# Reviewing swaps in a minibinder against a rhodanese domain

The target, a rhodanese domain-containing protein from Actinomycetota: MALGINNSPSIEPEQLEKLIQDGFKLIDVREQDEWNAGHHKSAEHIPMGMITDNMNKFKDSEKYIFVCRSGARSGRVTNFIASQDIESYNLSGGMKELQNFTEKIFNSEGNPGQII

The starting minibinder: MAFFSSEGASRSELRRIIREFERRVRRYRRRRRRRGRRGRRSRRQSLREAAQIFHSFVREYGPLITARNAYGLLSFYFTDDETRQIIAFYEAQ

A model of the two together, with the target as the first chain:
Amino acid sequence: MALGINNSPSIEPEQLEKLIQDGFKLIDVREQDEWNAGHHKSAEHIPMGMITDNMNKFKDSEKYIFVCRSGARSGRVTNFIASQDIESYNLSGGMKELQNFTEKIFNSEGNPGQII
Amino acid sequence: MAFFSSEGASRSELRRIIREFERRVRRYRRRRRRRGRRGRRSRRQSLREAAQIFHSFVREYGPLITARNAYGLLSFYFTDDETRQIIAFYEAQ
């Protein structure tokens, strides 16, 4: 096996809102407590440990953006899903950076959320 | 030496194969936690053990998956640095 493995494809936080409007699906792979504290309004929550149990949710015809706190976990998820020929991108800088570019961060009670 | 498929498995077959790898990684991690020794040398030996797990897995399932599937699976369960070291040990065999 050669070491020709590429870095995960990524997008910058500034691009997120347009890409969501263009039909990209935002998937938050953080743990439940992180999600409950604050997450993007448009995101679907699939913790990283649940990705393999939810493989049937990922369609060849869809485009995905994966996000975690800083980008490390979601980069690994992105590589895994992309290896199956499903168009996917890592959100560079994670929720930590994204919170500086949007007002759409809410907790599970529907109030303004926090990124923890 | 790797004998990967050029076409790979169906999505449902790949899901079953992924679960088998996950099972082996969890067993490896439990054994690693029970050992009382820590340190850089111990970490390197632990990663050689992970490479042996990966080699055994590839020997059994490689014909059913692509090389890209195998890398994606390895990198899902290990950090980028761990993955590079595991691949280095794997290729040295």

The site centres on helical target residues from M48 to N56 and R76 to Q84, with neighbouring loops and the target's N-terminus at its edges. The binder meets it mainly through helices 1 and 3. Every structure here is computed, as is every verdict on whether a swap strengthens, weakens or preserves binding. Each step is compared with the parent sequence, meaning the best design up to that point.

## Step 1: G72A

Binder G72, in helix 3, only grazes target F80. With alanine there, the binder is predicted to bind more tightly than the parent sequence, and the swap is kept. A72 lightly touches target N79, F80 and S83. Its methyl group probably fills a little space while steadying the helix.

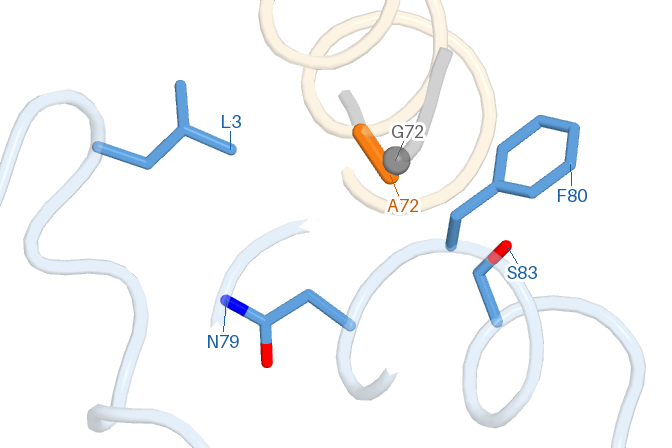
G72A beside target L3, N79, F80 and S83, with the old side chain gray, the new one orange and target residues blue. Each close-up shows one of several predicted models, with close polar atoms joined by dashes; the discussion ignores those that don't recur across predictions.

## Step 2: F76L

Binder F76, in helix 3, nestles against target M48, I51, V77 and F80, and its backbone hydrogen-bonds to target R76. Compared with the parent sequence, F76L produces far looser predicted binding, and the binder has no reliable placement. Leucine is hydrophobic too, but probably lacks the breadth to fill this patch.

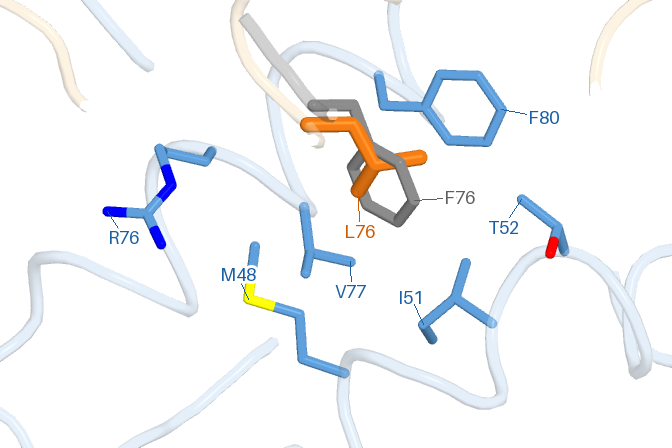
F76L with target M48, I51, T52, R76, V77 and F80.

## Step 3: R15Y

Binder R15, in helix 1, lies against target M55 and hydrogen-bonds to target Q84 and the F58 backbone. According to the prediction, R15Y leaves the binder about equally good at holding the target, so the parent sequence stays. Tyrosine keeps only the M55 contact. Elsewhere, binder R19 gains a salt bridge to target D53 and binder I87 leaves target L3. The arginine's hydrogen bonds seem dispensable or compensated.

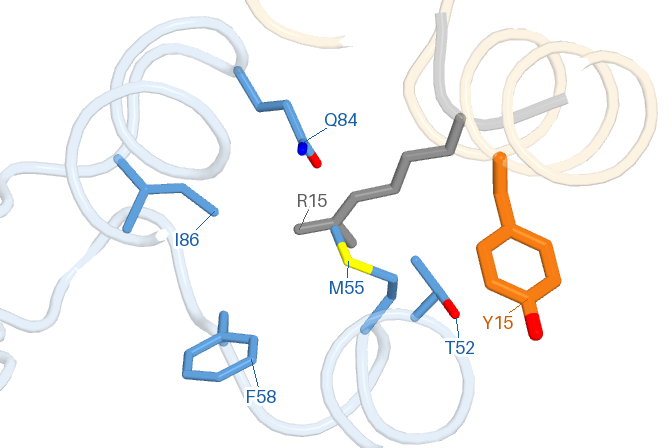
R15Y with target T52, M55, F58, Q84 and I86.

## Step 4: R15P and R84E

Binder R15 again starts from its contacts with target M55, F58 and Q84, while binder R84, in helix 4, has no consistent partner. Honestly, the double mutant looks like a large step backward in the prediction, with no dependable docking. Proline could disrupt helix 1, but the charge reversal may also contribute.

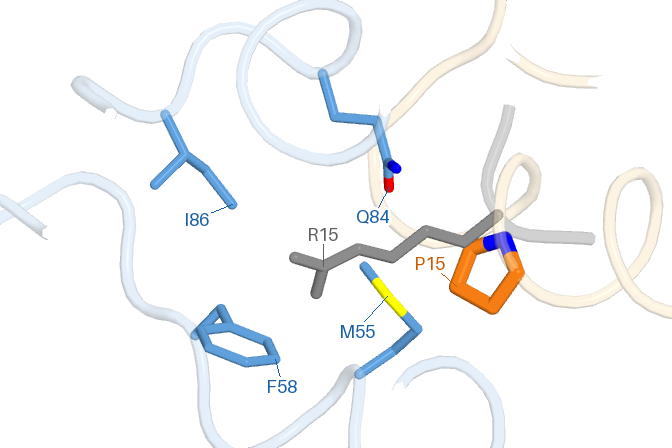
R15P with target M55, F58, Q84 and I86.

## Step 5: A72M and S75M

In helix 3, binder A72 brushes target N79, F80 and S83, and the S75 backbone hydrogen-bonds to target R76. The variant is predicted to bind far more loosely than the parent sequence and finds no convincing position. The long methionines may crowd a closely fitting face of the helix, though neither is tested alone.

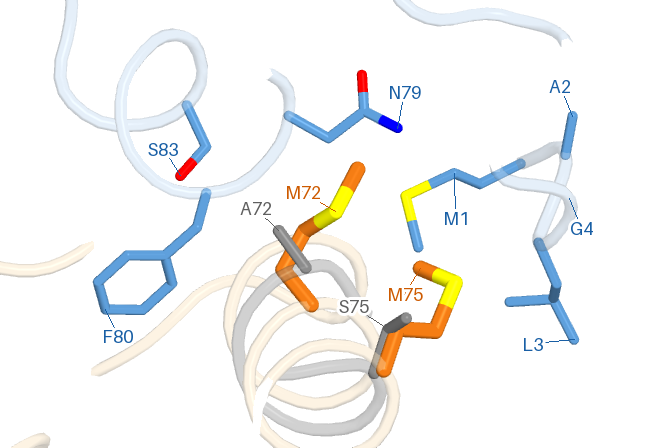
A72M and S75M with target M1, A2, L3, G4, N79, F80 and S83.

## Step 6: F78Y

Binder F78, in the loop after helix 3, meets target R76 through a backbone hydrogen bond. Against the parent sequence, F78Y produces much weaker predicted binding, and the modelled complex becomes uncertain. The contacts do not explain this, since tyrosine offers the same backbone. Its hydroxyl might disturb the binder's own packing.

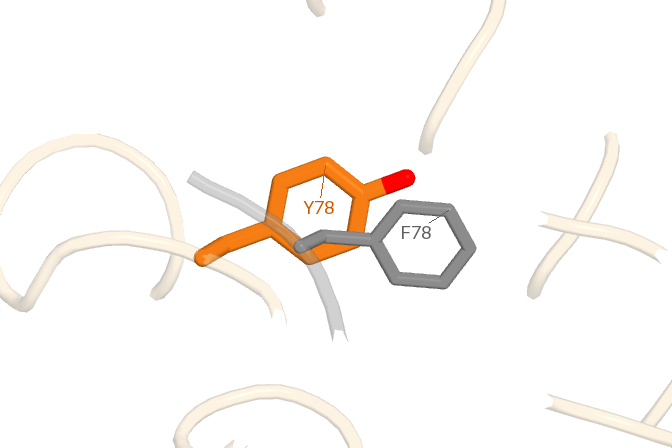
F78Y, with no target residue close enough to be drawn.

## Step 7: Y77F

Binder Y77, in helix 3, skims target T52. According to the prediction, Y77F makes the binder better at holding the target, and it is carried forward. F77 lightly touches target T52 and R76, while binder R15 and R19 gain hydrogen bonds to the backbones of target M55 and T52, respectively. Removing the hydroxyl may let helix 1 settle more favorably.

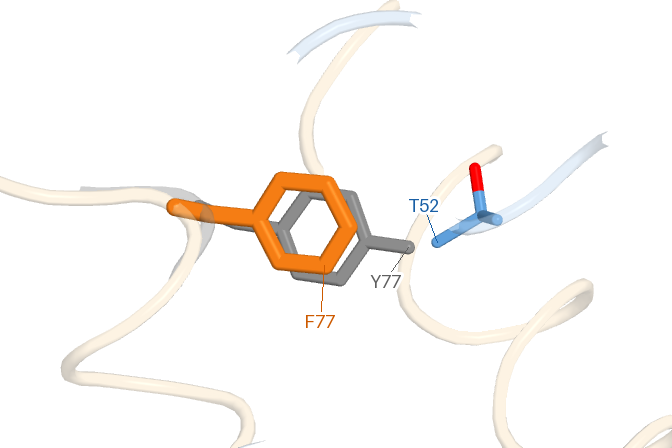
Y77F with target T52.

## Step 8: F76L

In the updated parent sequence, binder F76 still rests on target M48, I51, V77 and F80, with its backbone bonded to R76. Frankly, the modelled F76L mutant looks like a major setback. This time the binder docks, but of those partners leucine keeps only F80. Binder I18 picks up target T52, while the hydrogen bonds gained in step 7 disappear. Leucine apparently cannot span the patch as the ring does.

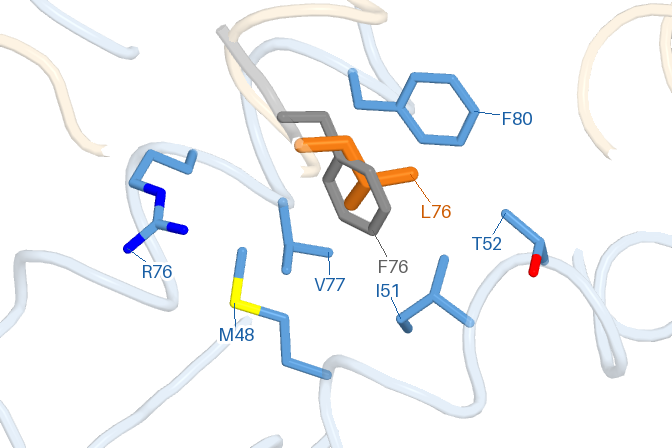
F76L with target M48, I51, T52, R76, V77 and F80.

## Step 9: R26Q

Binder R26, in helix 1, makes glancing contact with target G49. The glutamine variant is predicted to bind more tightly and becomes the parent sequence. Q26 has no lasting target contact, so no new interaction explains the gain. Removing a charge from this arginine-rich helix may ease repulsion within the binder.

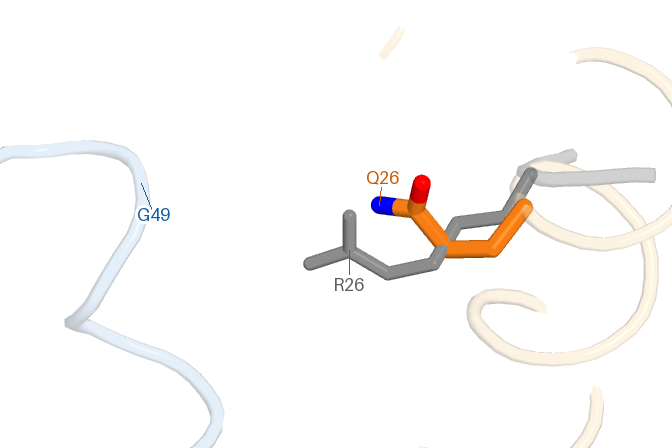
R26Q with target G49.

## Step 10: F76L and D80P

Binder F76 covers target M48, I51, V77 and F80, and binder D80, in helix 4, grazes target R76. Together, the swaps produce far looser predicted binding than the parent sequence, with no trustworthy placement. F76L has been this damaging on its own, so the result says little about the proline.

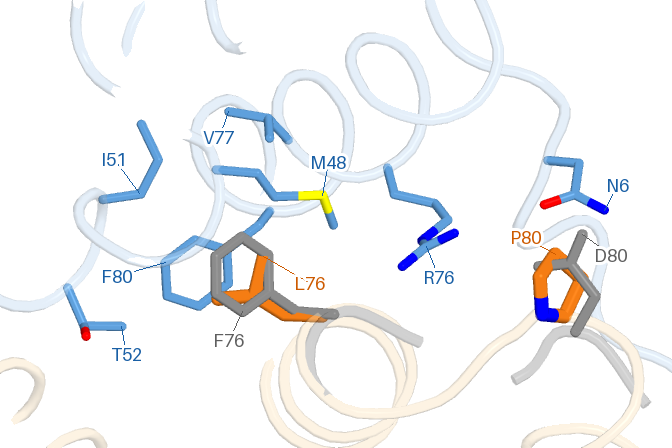
F76L and D80P with target N6, M48, I51, T52, R76, V77 and F80.

## Step 11: E22K

Binder E22, in helix 1, rests on and hydrogen-bonds to target T52, close to the like charge of target D53. According to the prediction, E22K makes the binder worse at holding the target. Yet lysine keeps the hydrogen bond and forms a salt bridge with D53. Binder F76 and F78 also gain contacts, but binder R15 loses target F58 and Q84, and binder I18 leaves target M55. An exposed salt bridge may be worth too little to offset another positive charge on this helix.

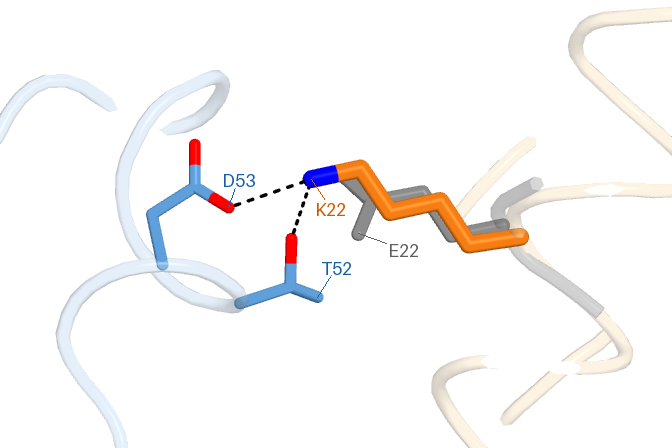
E22K with target T52 and D53.

## Step 12: R19L and T79L

Binder R19, in helix 1, forms a salt bridge with target D53 and leans on M55, while binder loop residue T79 has no regular partner. Honestly, the double mutant looks like a wash in the prediction, and it is not kept. L19 retains the M55 contact and L79 stays unengaged. The salt bridge appears expendable, unless the swaps offset each other.

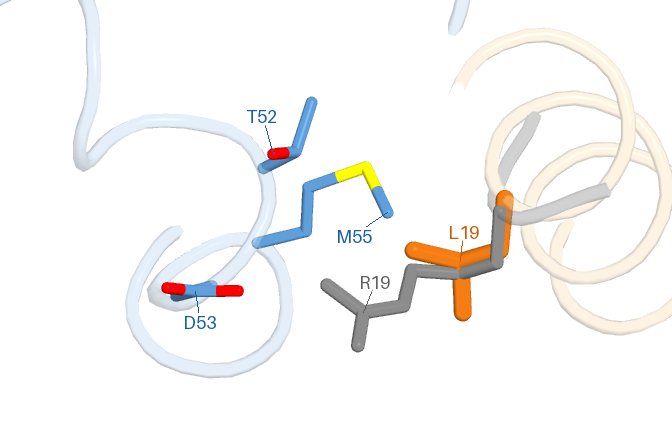
R19L with target T52, D53 and M55.

## Step 13: N69Y

Binder N69, in helix 3, hydrogen-bonds to the backbone of target S83. The tyrosine variant is predicted to bind far more loosely than the parent sequence. Y69 trades that bond for packing against target S83 and Q84. Despite gains elsewhere, binder R11 and L14 lose target Q84, and binder R15 loses its bond to the target M55 backbone. The bulky ring probably displaces helix 1.

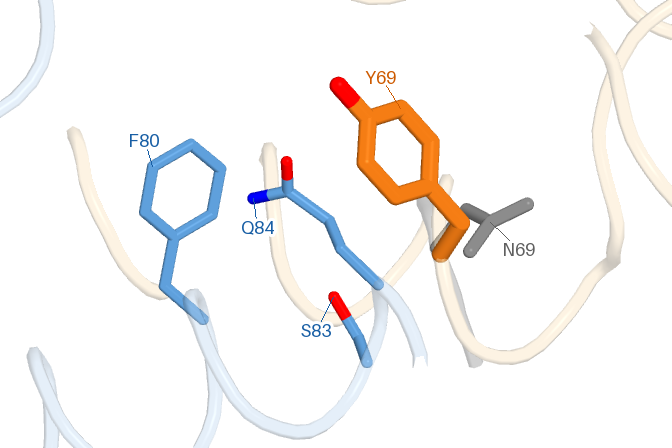
N69Y with target F80, S83 and Q84.

## Step 14: N69Q and T79L

Binder N69 starts with its bond to the target S83 backbone, and binder T79 with no stable contact. Relative to the parent sequence, the pair produces looser predicted binding. Q69 preserves the bond and L79 brushes target R76, but binder I18 loses target Q84 and binder R68 loses its salt bridge to target D85. The longer glutamine may shift its neighbours, although T79L cannot be ruled out.

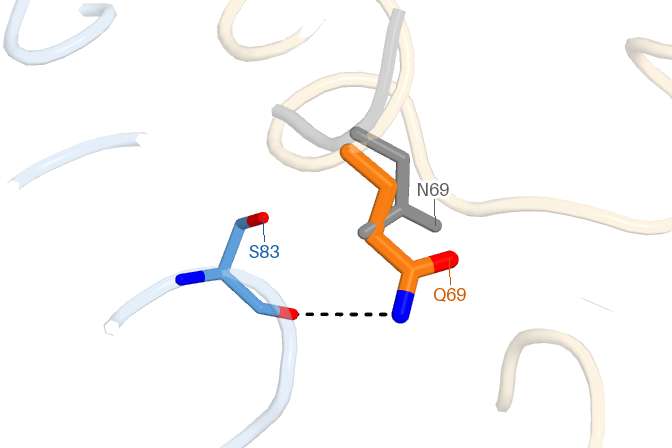
N69Q with target S83.

## Step 15: R15A and R68K

Binder R15 lies on target M55 and hydrogen-bonds to Q84 and the M55 and F58 backbones. Binder R68, in helix 3, bonds to the target A82 backbone, rests on S83 and pairs with D85. According to the prediction, these swaps make the binder much worse at holding the target. A15 scarcely reaches M55, K68 keeps only S83, and binder I18 shifts from target M55 and Q84 to T52. Lost bulk at 15, lost guanidinium bonds at 68, or both could be responsible.

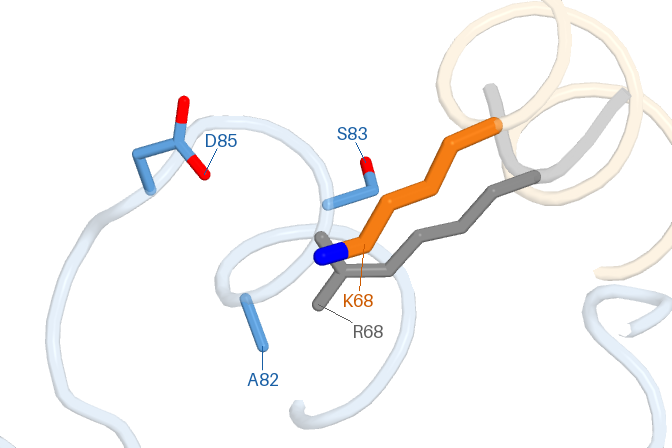
R68K with target A82, S83 and D85.

## Step 16: S75G and D80P

Binder S75 hydrogen-bonds to target R76 through its backbone, and binder D80 just touches the same arginine. In the prediction, this mutant honestly looks like an improvement, and both swaps are kept. G75 retains the bond, P80 grazes target I5 and R76, and the binder F78 backbone gains a bond to target R76. Binder R15 and I18 lose the same contacts as in step 11, so those losses alone are not decisive. Glycine may allow a closer approach and proline may stabilize the start of helix 4, but their effects are not separated.

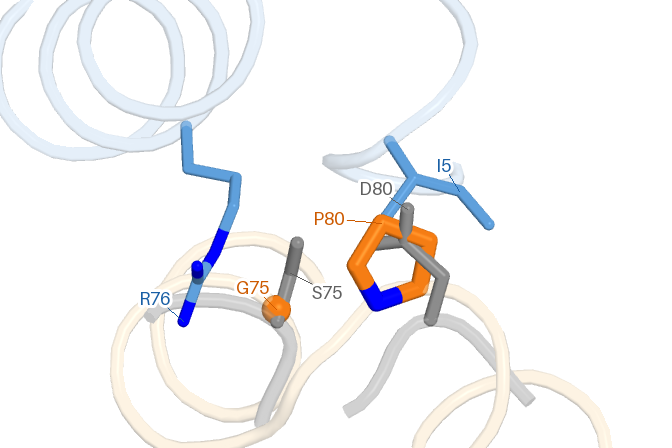
S75G and D80P with target I5 and R76.

## The resulting design

The best design carries R26Q, G72A, S75G, Y77F and D80P. It is predicted to bind far better than the start, with a confidently modelled interface.

Its sequence: MAFFSSEGASRSELRRIIREFERRVQRYRRRRRRRGRRGRRSRRQSLREAAQIFHSFVREYGPLITARNAYALLGFFFTPDETRQIIAFYEAQ

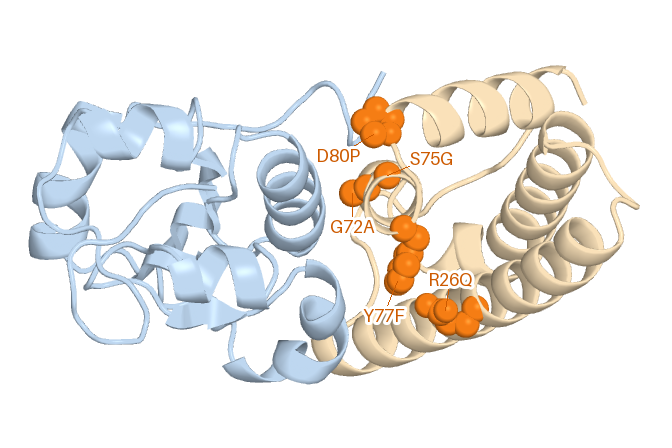
The final complex, with the target pale blue, the binder pale orange and side chains that differ from the start as orange spheres.

## What this target wants

Above all, the predictions favor phenylalanine at binder position 76, filling the largely hydrophobic patch of target M48, I51, T52, V77 and F80. Binder I18 and L73 also pack against target F80, and the backbone at binder 75, 76 and 78 hydrogen-bonds to target R76. Around this core, the better designs have small residues at binder 72 and 75, phenylalanine rather than tyrosine at 77 and 78, and proline at 80, which is supported only together with G75.

Near target A82 and S83, the predictions favor keeping binder N69 and, less certainly, R68, both bonded to target backbone. Helix 1 seems more forgiving: binder 15 and 19 accept other sizeable side chains that reach target M55, and glutamine beats arginine at 26.

The swaps to avoid are leucine at binder 76, tyrosine at 69 or 78, paired methionines at 72 and 75, and probably proline within helix 1. Charge pairing with target D53 is a poor guide: the variant that adds a salt bridge there is predicted to bind worse, while the one that removes a bridge holds level.